Interviewer: The target is the type I restriction-modification system specificity subunit S from Secundilactobacillus.

Its sequence is: MYLFKGHVWEQRKLSELSKIFDSARISNSLWTNKGVPYLRSSDINTESRQDVLNISLELFQKLDKQTGSPKQGDLLIVSGGTPKSVGLTFYKDDNSPIYVQGGAILYAQTSKSSIVDGNFLHFEFLTRRLRKYVHDVMTGISIRHFTVDPVSKTSITFPSITEQQNISGLFDYLDSAIAHHQRELFSRKIMGIKIY

The starting minibinder is: MSEEERRENEKYREQGKRVFRSMLESSEDPELKRMARILLELIDRVDPDEIFTEEFAEELEEAIEEIETLSERTRRAMLLLVRKLRRILRRR

Predicted starting complex, target first:
Amino acid sequence: MYLFKGHVWEQRKLSELSKIFDSARISNSLWTNKGVPYLRSSDINTESRQDVLNISLELFQKLDKQTGSPKQGDLLIVSGGTPKSVGLTFYKDDNSPIYVQGGAILYAQTSKSSIVDGNFLHFEFLTRRLRKYVHDVMTGISIRHFTVDPVSKTSITFPSITEQQNISGLFDYLDSAIAHHQRELFSRKIMGIKIY
Amino acid sequence: MSEEERRENEKYREQGKRVFRSMLESSEDPELKRMARILLELIDRVDPDEIFTEEFAEELEEAIEEIETLSERTRRAMLLLVRKLRRILRRR
Repeated sequence: MYLFKGHVWEQRKLSELSKIFDSARISNSLWTNKGVPYLRSSDINTESRQDVLNISLELFQKLDKQTGSPKQGDLLIVSGGTPKSVGLTFYKDDNSPIYVQGGAILYAQTSKSSIVDGNFLHFEFLTRRLRKYVHDVMTGISIRHFTVDPVSKTSITFPSITEQQNISGLFDYLDSAIAHHQRELFSRKIMGIKIY
Repeated sequence: MSEEERRENEKYREQGKRVFRSMLESSEDPELKRMARILLELIDRVDPDEIFTEEFAEELEEAIEEIETLSERTRRAMLLLVRKLRRILRRR
């Protein structure tokens, strides 16, 4: 129902749109060089994953039964880290298994939501307003926290699920175009280093 | 142009077409549908060896500015990306 201009967007708290999960914390003694990736906050939005920790497939299967794990279509949310990293998100767009460090990365089970798309939510967290909200509510001094309670209370503005997918598809297309042109520009610069 | 580069360019063209067709068929916003229609026509006229043109990016920026039903946050985020793309294209 409109009071002003006709807009179809709703506004609700994230917890009303998707379940939010934490995970188990895994002892250093169980980390491995190969297996299922075990993501920490420092692994989100890095250029390289050369030092990504792993856990054994057997341990992952046990943890998955006990706590669940992020699935294709879910949104990872950095809940513990540096002031710059807290509130960063990662949309899980494939079905490869991963586990995430409890207390450092939460995930929203958007893959099972009929109301909010995880990729759309990823782009909403990039907005200035949501980045400001995260900084306003995060706690701690050197290590900062954006825990389940403030994550749950995040105000999300959204259209229908189909329109969310249209909008996030456009963002994906733009991101792909930017990444491609940056690679092409870099390649041409390398090839032309001695032209002048 | 290498065969790999040519194949990648066509992939981006097809990705764009899929997005714009979905908007045209299913969007609740008549301005998003109008944008999609314009961009579908424009993307078919782009040289196969080009992924994105300045003309295409300019049309996209203008259309995003005119979409009244987008939240201000979403519009600003889209415009930031398009403007970044335009800056990259101007360097070429």

Designer: All structures and mutation effects here are inferred from computational predictions, not measured.

Interviewer: The first trial is Q15I/S27L. Binder Q15 rests against target Y173, and binder S27 hydrogen-bonds to target E163. What happens?

Designer: The variant underperforms the starting design in silico by a wide margin, with no reliably predicted placement on the target. Leucine lacks serine's hydrogen-bonding hydroxyl, which may matter, but either mutation could be responsible.

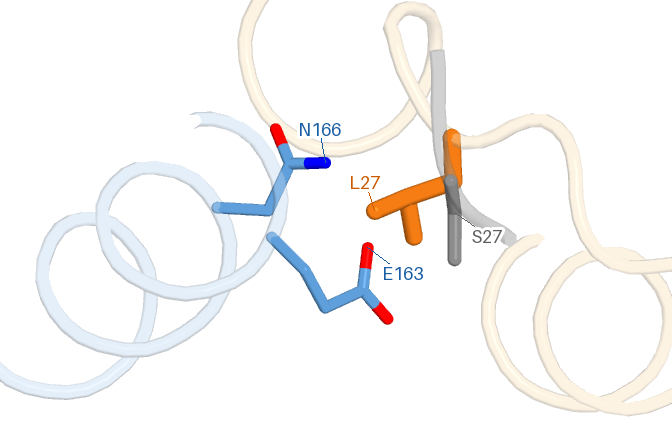
S27L overlaid on the earlier pose near target E163 and N166, with the old side chain gray, the new one orange and target residues blue. Here and below, any dashes link polar atoms that lie close in one sampled model; only those that persist from model to model count as bonds in the text.

Interviewer: What about D29E/F52Q? Binder D29 grazes target E163, while binder F52 lies against target Y173, A177 and H181.

Designer: This pair of loop mutations also underperforms badly, leaving the pose uncertain. Losing the aromatic ring seems the likelier cause, though the effects are not separated.

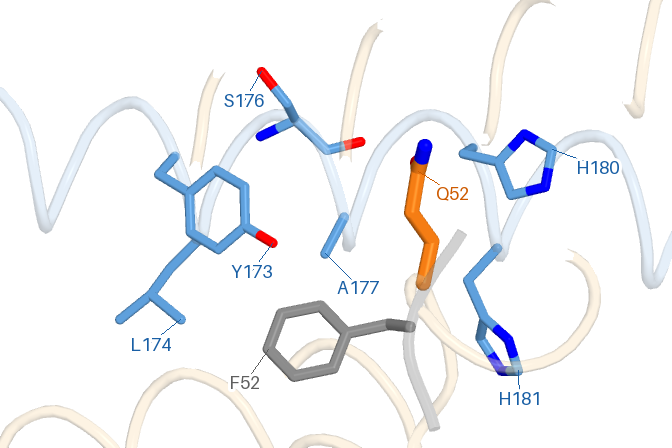
F52Q beside target Y173, A177 and H181.

Interviewer: And F52E alone, at that same patch?

Designer: It underperforms heavily, again without a dependable pose. That face of the target helix probably needs a nonpolar cover, and a carboxylate is costly to bury.

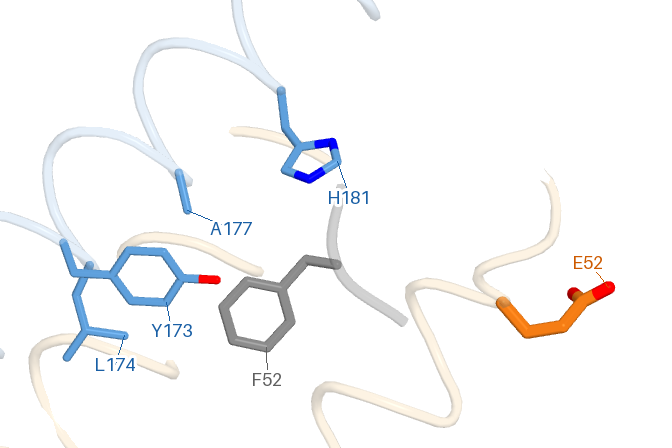
F52E overlaid on the earlier pose, with target Y173, A177 and H181.

Interviewer: E68H replaces a binder loop residue that forms a salt bridge with target K5. How does it fare?

Designer: It far outperforms the start in silico and becomes the working design. The histidine has no consistent partner on the target, so the contacts do not explain the gain.

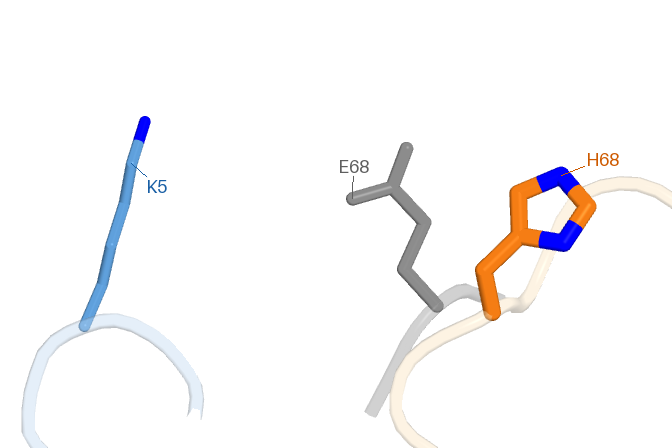
E68H near target K5.

Interviewer: Next is E28D/L32E. Both binder residues meet target E163, E28 through a backbone hydrogen bond and L32, in helix 2, through packing.

Designer: It greatly underperforms the working design, and no clear docking emerges. Extra negative charge beside target E163 may be repulsive, or losing leucine may unsettle the binder's fold.

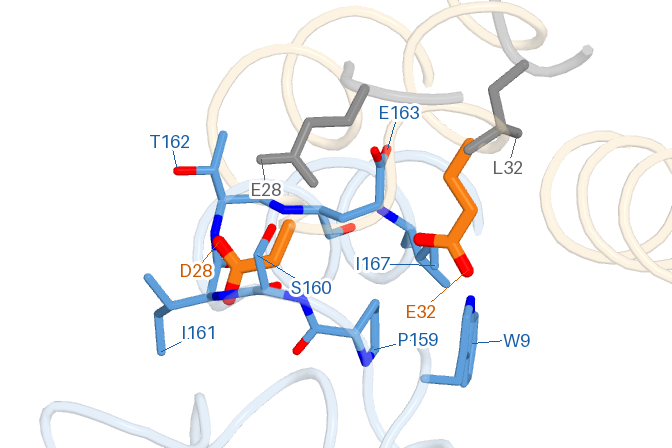
E28D/L32E overlaid on the earlier pose, around target S160, T162 and E163.

Interviewer: L32K/S71L changes that leucine again, along with a binder loop serine touching target W9. The result?

Designer: This too underperforms severely, with no trustworthy placement. Both charges at binder position 32 accompany losses, hinting that it prefers a nonpolar residue, but neither is tested alone.

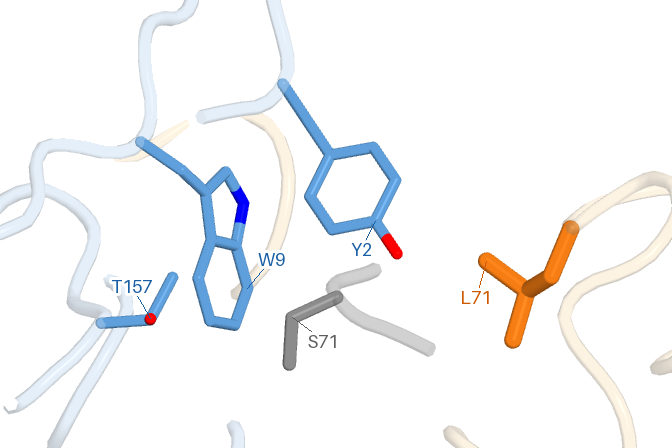
S71L overlaid on the earlier pose, near target Y2, W9 and T157.

Interviewer: How about L70Y? That binder loop leucine sits against target W9 and I167.

Designer: In silico it underperforms by a long way. Tyrosine keeps both contacts and adds a hydrogen bond to target E163, but binder D29, L32 and R73 lose their packing on target H7, E163 and E124, respectively. The larger ring may displace its surroundings.

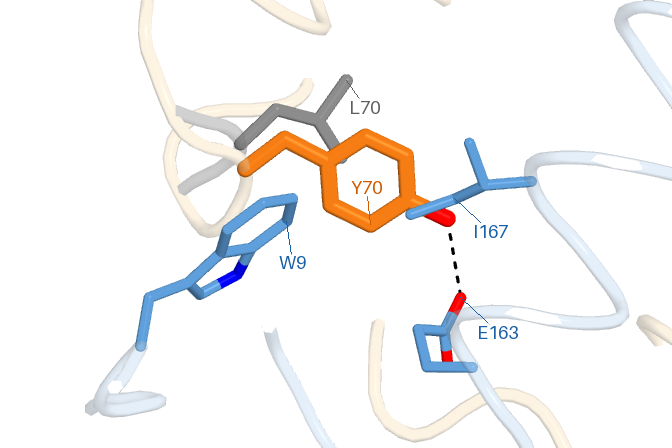
L70Y with target W9, E163 and I167.

Interviewer: Now F20W/L81Y. F20, in binder helix 1, touches target L170 and Y173. L81, in binder helix 4, touches target F171, L174 and I178.

Designer: The pair underperforms. Tryptophan keeps the same partners, while tyrosine gives up target I178 and reaches F123 and D175. This largely nonpolar surface may fit the smaller originals better, though neither mutation can be blamed individually.

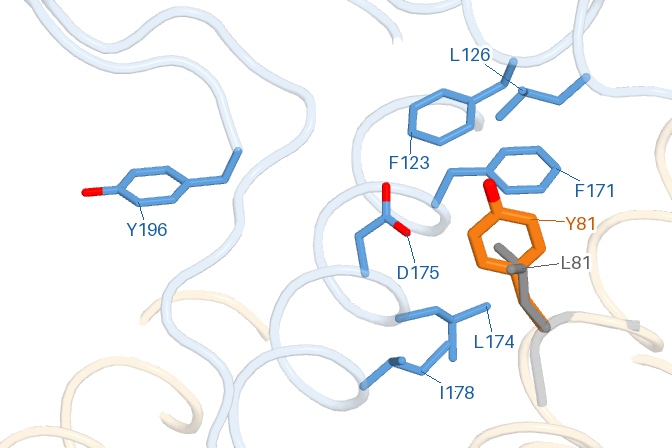
L81Y among target F123, F171, L174, D175 and I178.

Interviewer: What does N9L do? This asparagine in binder helix 1 only brushes target H180.

Designer: It roughly ties with the working design and is not kept. Leucine settles against target H180, and binder E8 and Y12 gain polar contacts with target R183, while binder R92 loses its hydrogen bond to target H181. These shifts may cancel out.

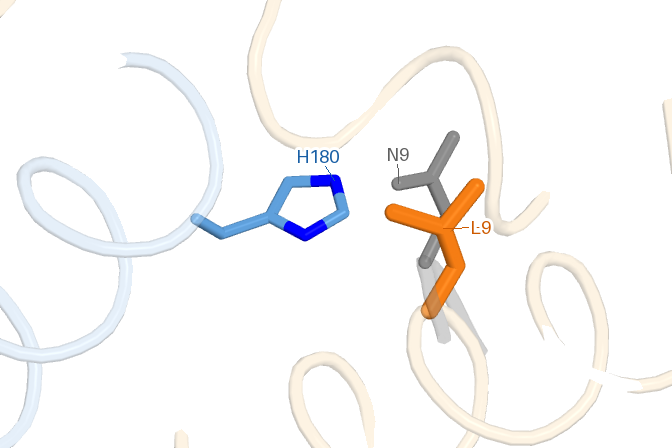
N9L beside target H180.

Interviewer: And Q15I/L81A? Binder Q15 touches target Y173 and here hydrogen-bonds to S176, while binder L81 spans target F171, L174 and I178.

Designer: That variant underperforms sharply. Isoleucine loses the hydrogen bond and scarcely reaches target Y173, and alanine retains only target L174. The salt bridge from binder R73 to target E124 also disappears. Thinner contact along both helices plausibly accounts for the drop.

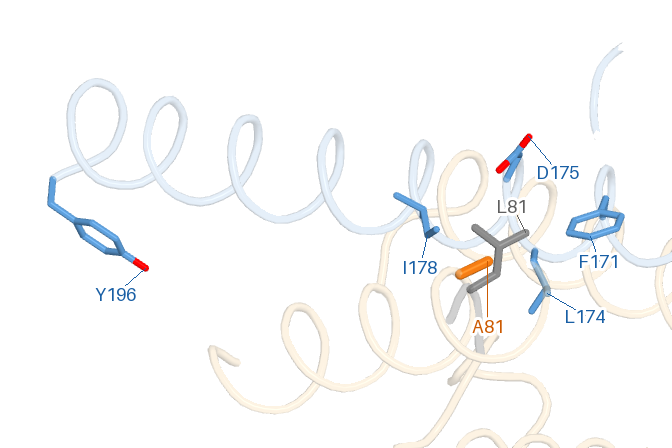
L81A facing target F171, L174 and I178.

Interviewer: Consider E8T/A77I. E8, in binder helix 1, leans on target H180, and A77, in binder helix 4, on target F171.

Designer: Together they underperform by a large margin. Threonine still meets target H180 and isoleucine adds target L126 and T127, yet binder R73 again loses its salt bridge. Isoleucine branches close to the backbone and may fit awkwardly, but threonine, a poorer helix former than glutamate, could also be responsible.

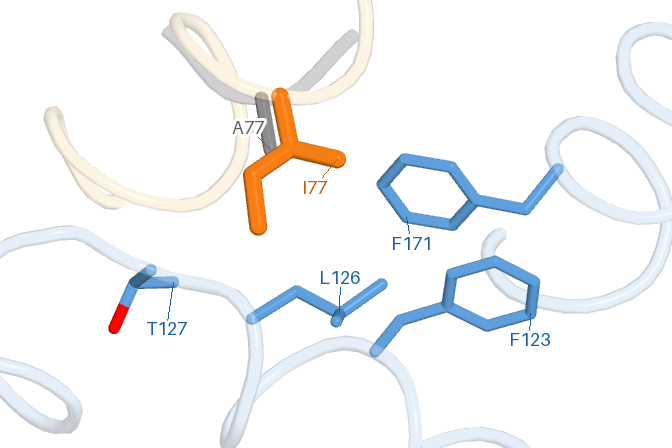
A77I with target F123, L126, T127 and F171.

Interviewer: What of S26T/S71P? S26, in binder helix 1, hydrogen-bonds to target N166, and binder S71 touches target W9.

Designer: This outperforms the working design in silico, so both mutations join E68H. Each keeps its contact. Binder R73 gains a hydrogen bond to target T157, although binder T69 loses one to target W9. Proline may stiffen the loop while threonine preserves the hydroxyl, but the credit cannot be divided.

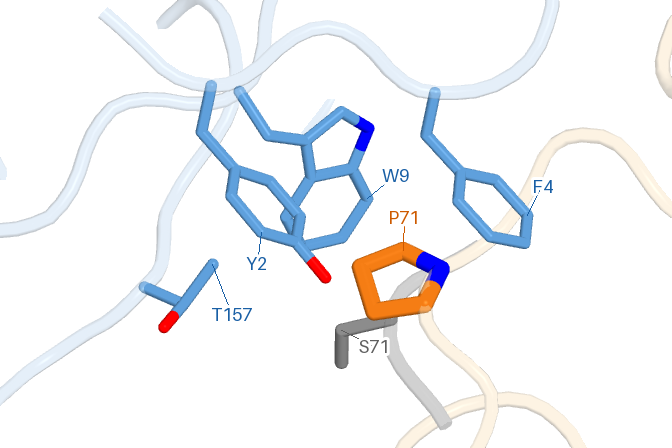
S71P near target Y2, F4, W9 and T157.

Interviewer: M23I alters a methionine in binder helix 1 that lies across target N166 and L170. Does it matter?

Designer: Performance is about level, and the methionine stays. Isoleucine reaches only target N166, while binder M35 takes up contact with target L170. Another nonpolar side chain appears tolerable here.

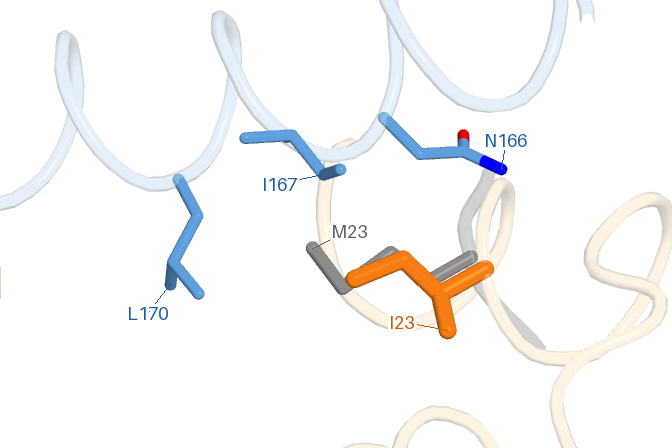
M23I beside target N166, I167 and L170.

Interviewer: And E8D/M23N? It replaces the same methionine, along with binder E8, which now only skims target H180.

Designer: It underperforms dramatically. Aspartate rests on target H180. Asparagine, like isoleucine, retains target N166 and leaves target L170 to binder M35, so the contacts do not explain the difference. Burying a polar amide may be costly, or aspartate may weaken the helix.

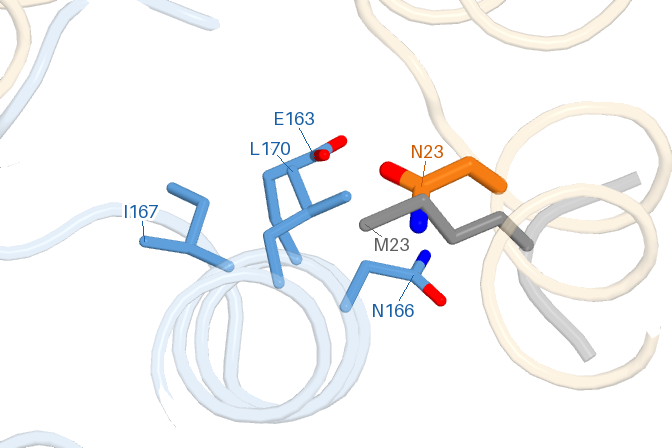
M23N beside target E163, N166, I167 and L170.

Interviewer: Then Y12L/A77L. Y12, in binder helix 1, covers target S176 and H180 and hydrogen-bonds to R183, while binder A77 touches target F171. What comes of it?

Designer: The pair outperforms the working design in silico, and both mutations are carried forward. Binder L12 loses the bond to target R183 but adds A177, and binder L77 extends to target F123 and L126. Binder N9 also gains a hydrogen bond to target H180. Fuller nonpolar packing may explain the gain, though neither leucine is tested alone.

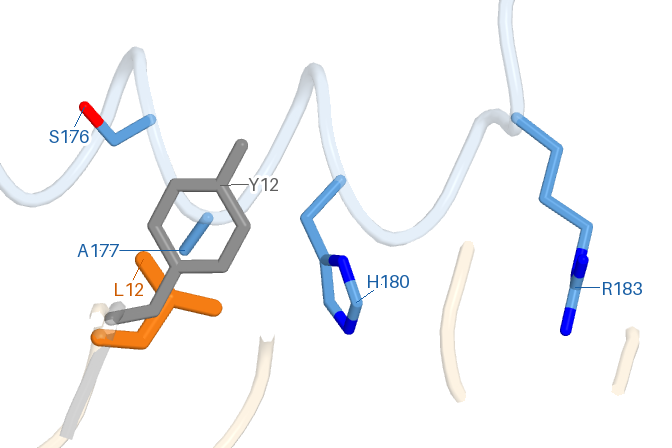
Y12L with target S176, A177, H180 and R183.

Interviewer: How does N9L fare in this background, where binder N9 hydrogen-bonds to target H180?

Designer: Now it underperforms steeply, and its position on the target is uncertain. The earlier swap removed only a glancing contact, whereas this one removes a hydrogen bond, which may be why the same mutation has a different effect.

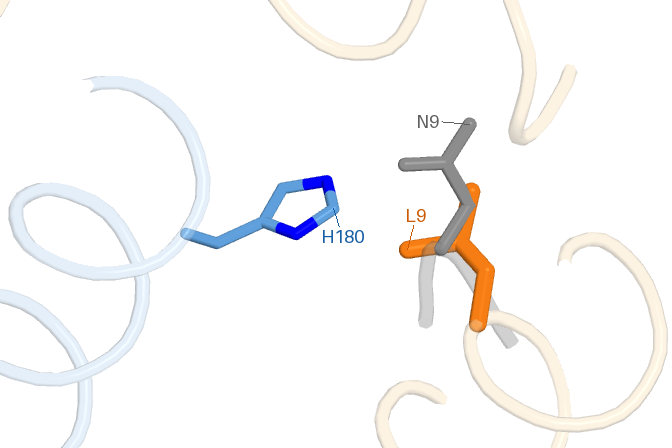
N9L overlaid on the earlier pose, beside target H180.

Interviewer: Which design is best overall?

Designer: The one carrying Y12L/S26T/E68H/S71P/A77L. It far outperforms the start in silico and has a confidently predicted interface.

Its sequence is: MSEEERRENEKLREQGKRVFRSMLETSEDPELKRMARILLELIDRVDPDEIFTEEFAEELEEAIEEIHTLPERTRRLMLLLVRKLRRILRRR

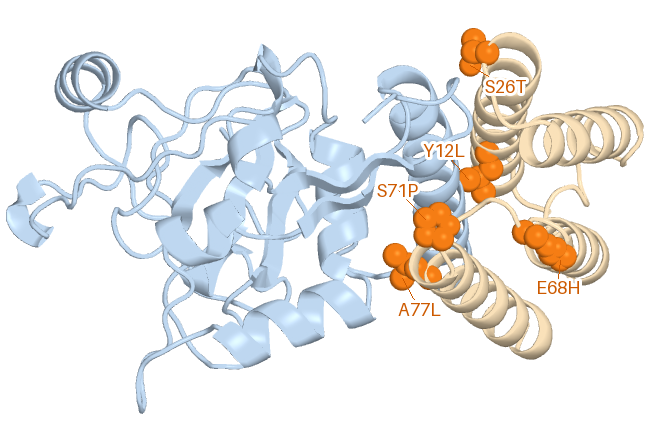
The whole final complex, with the target pale blue, the binder pale orange and side chains that differ from the start as orange spheres.

Interviewer: So what does this target want from a binder?

Designer: The predictions favor two binder helices laying nonpolar side chains along the target helix bearing L170, F171, Y173, L174 and I178. Binder L12, V19, F20 and M23 line one side, and L77, M78, L81 and L85 the other. In the binder's loops, aromatic F52 covers target Y173, A177 and H181, while L70 and P71 meet target W9.

Around that core, they favor polar partners: hydroxyls at binder positions 26 and 27 for target N166 and E163, amides at binder 9 and 15 for target H180 and S176, and binder R73 for target E124. Histidine is preferred to glutamate at binder 68, for unclear reasons.

They disfavor glutamate at binder 52, tyrosine at 70, and leucine at 9 once the asparagine there forms its hydrogen bond. Less certainly, because these mutations come in pairs, they argue against charge at binder 32, a polar residue at 23, and anything much smaller or bulkier than leucine at 81.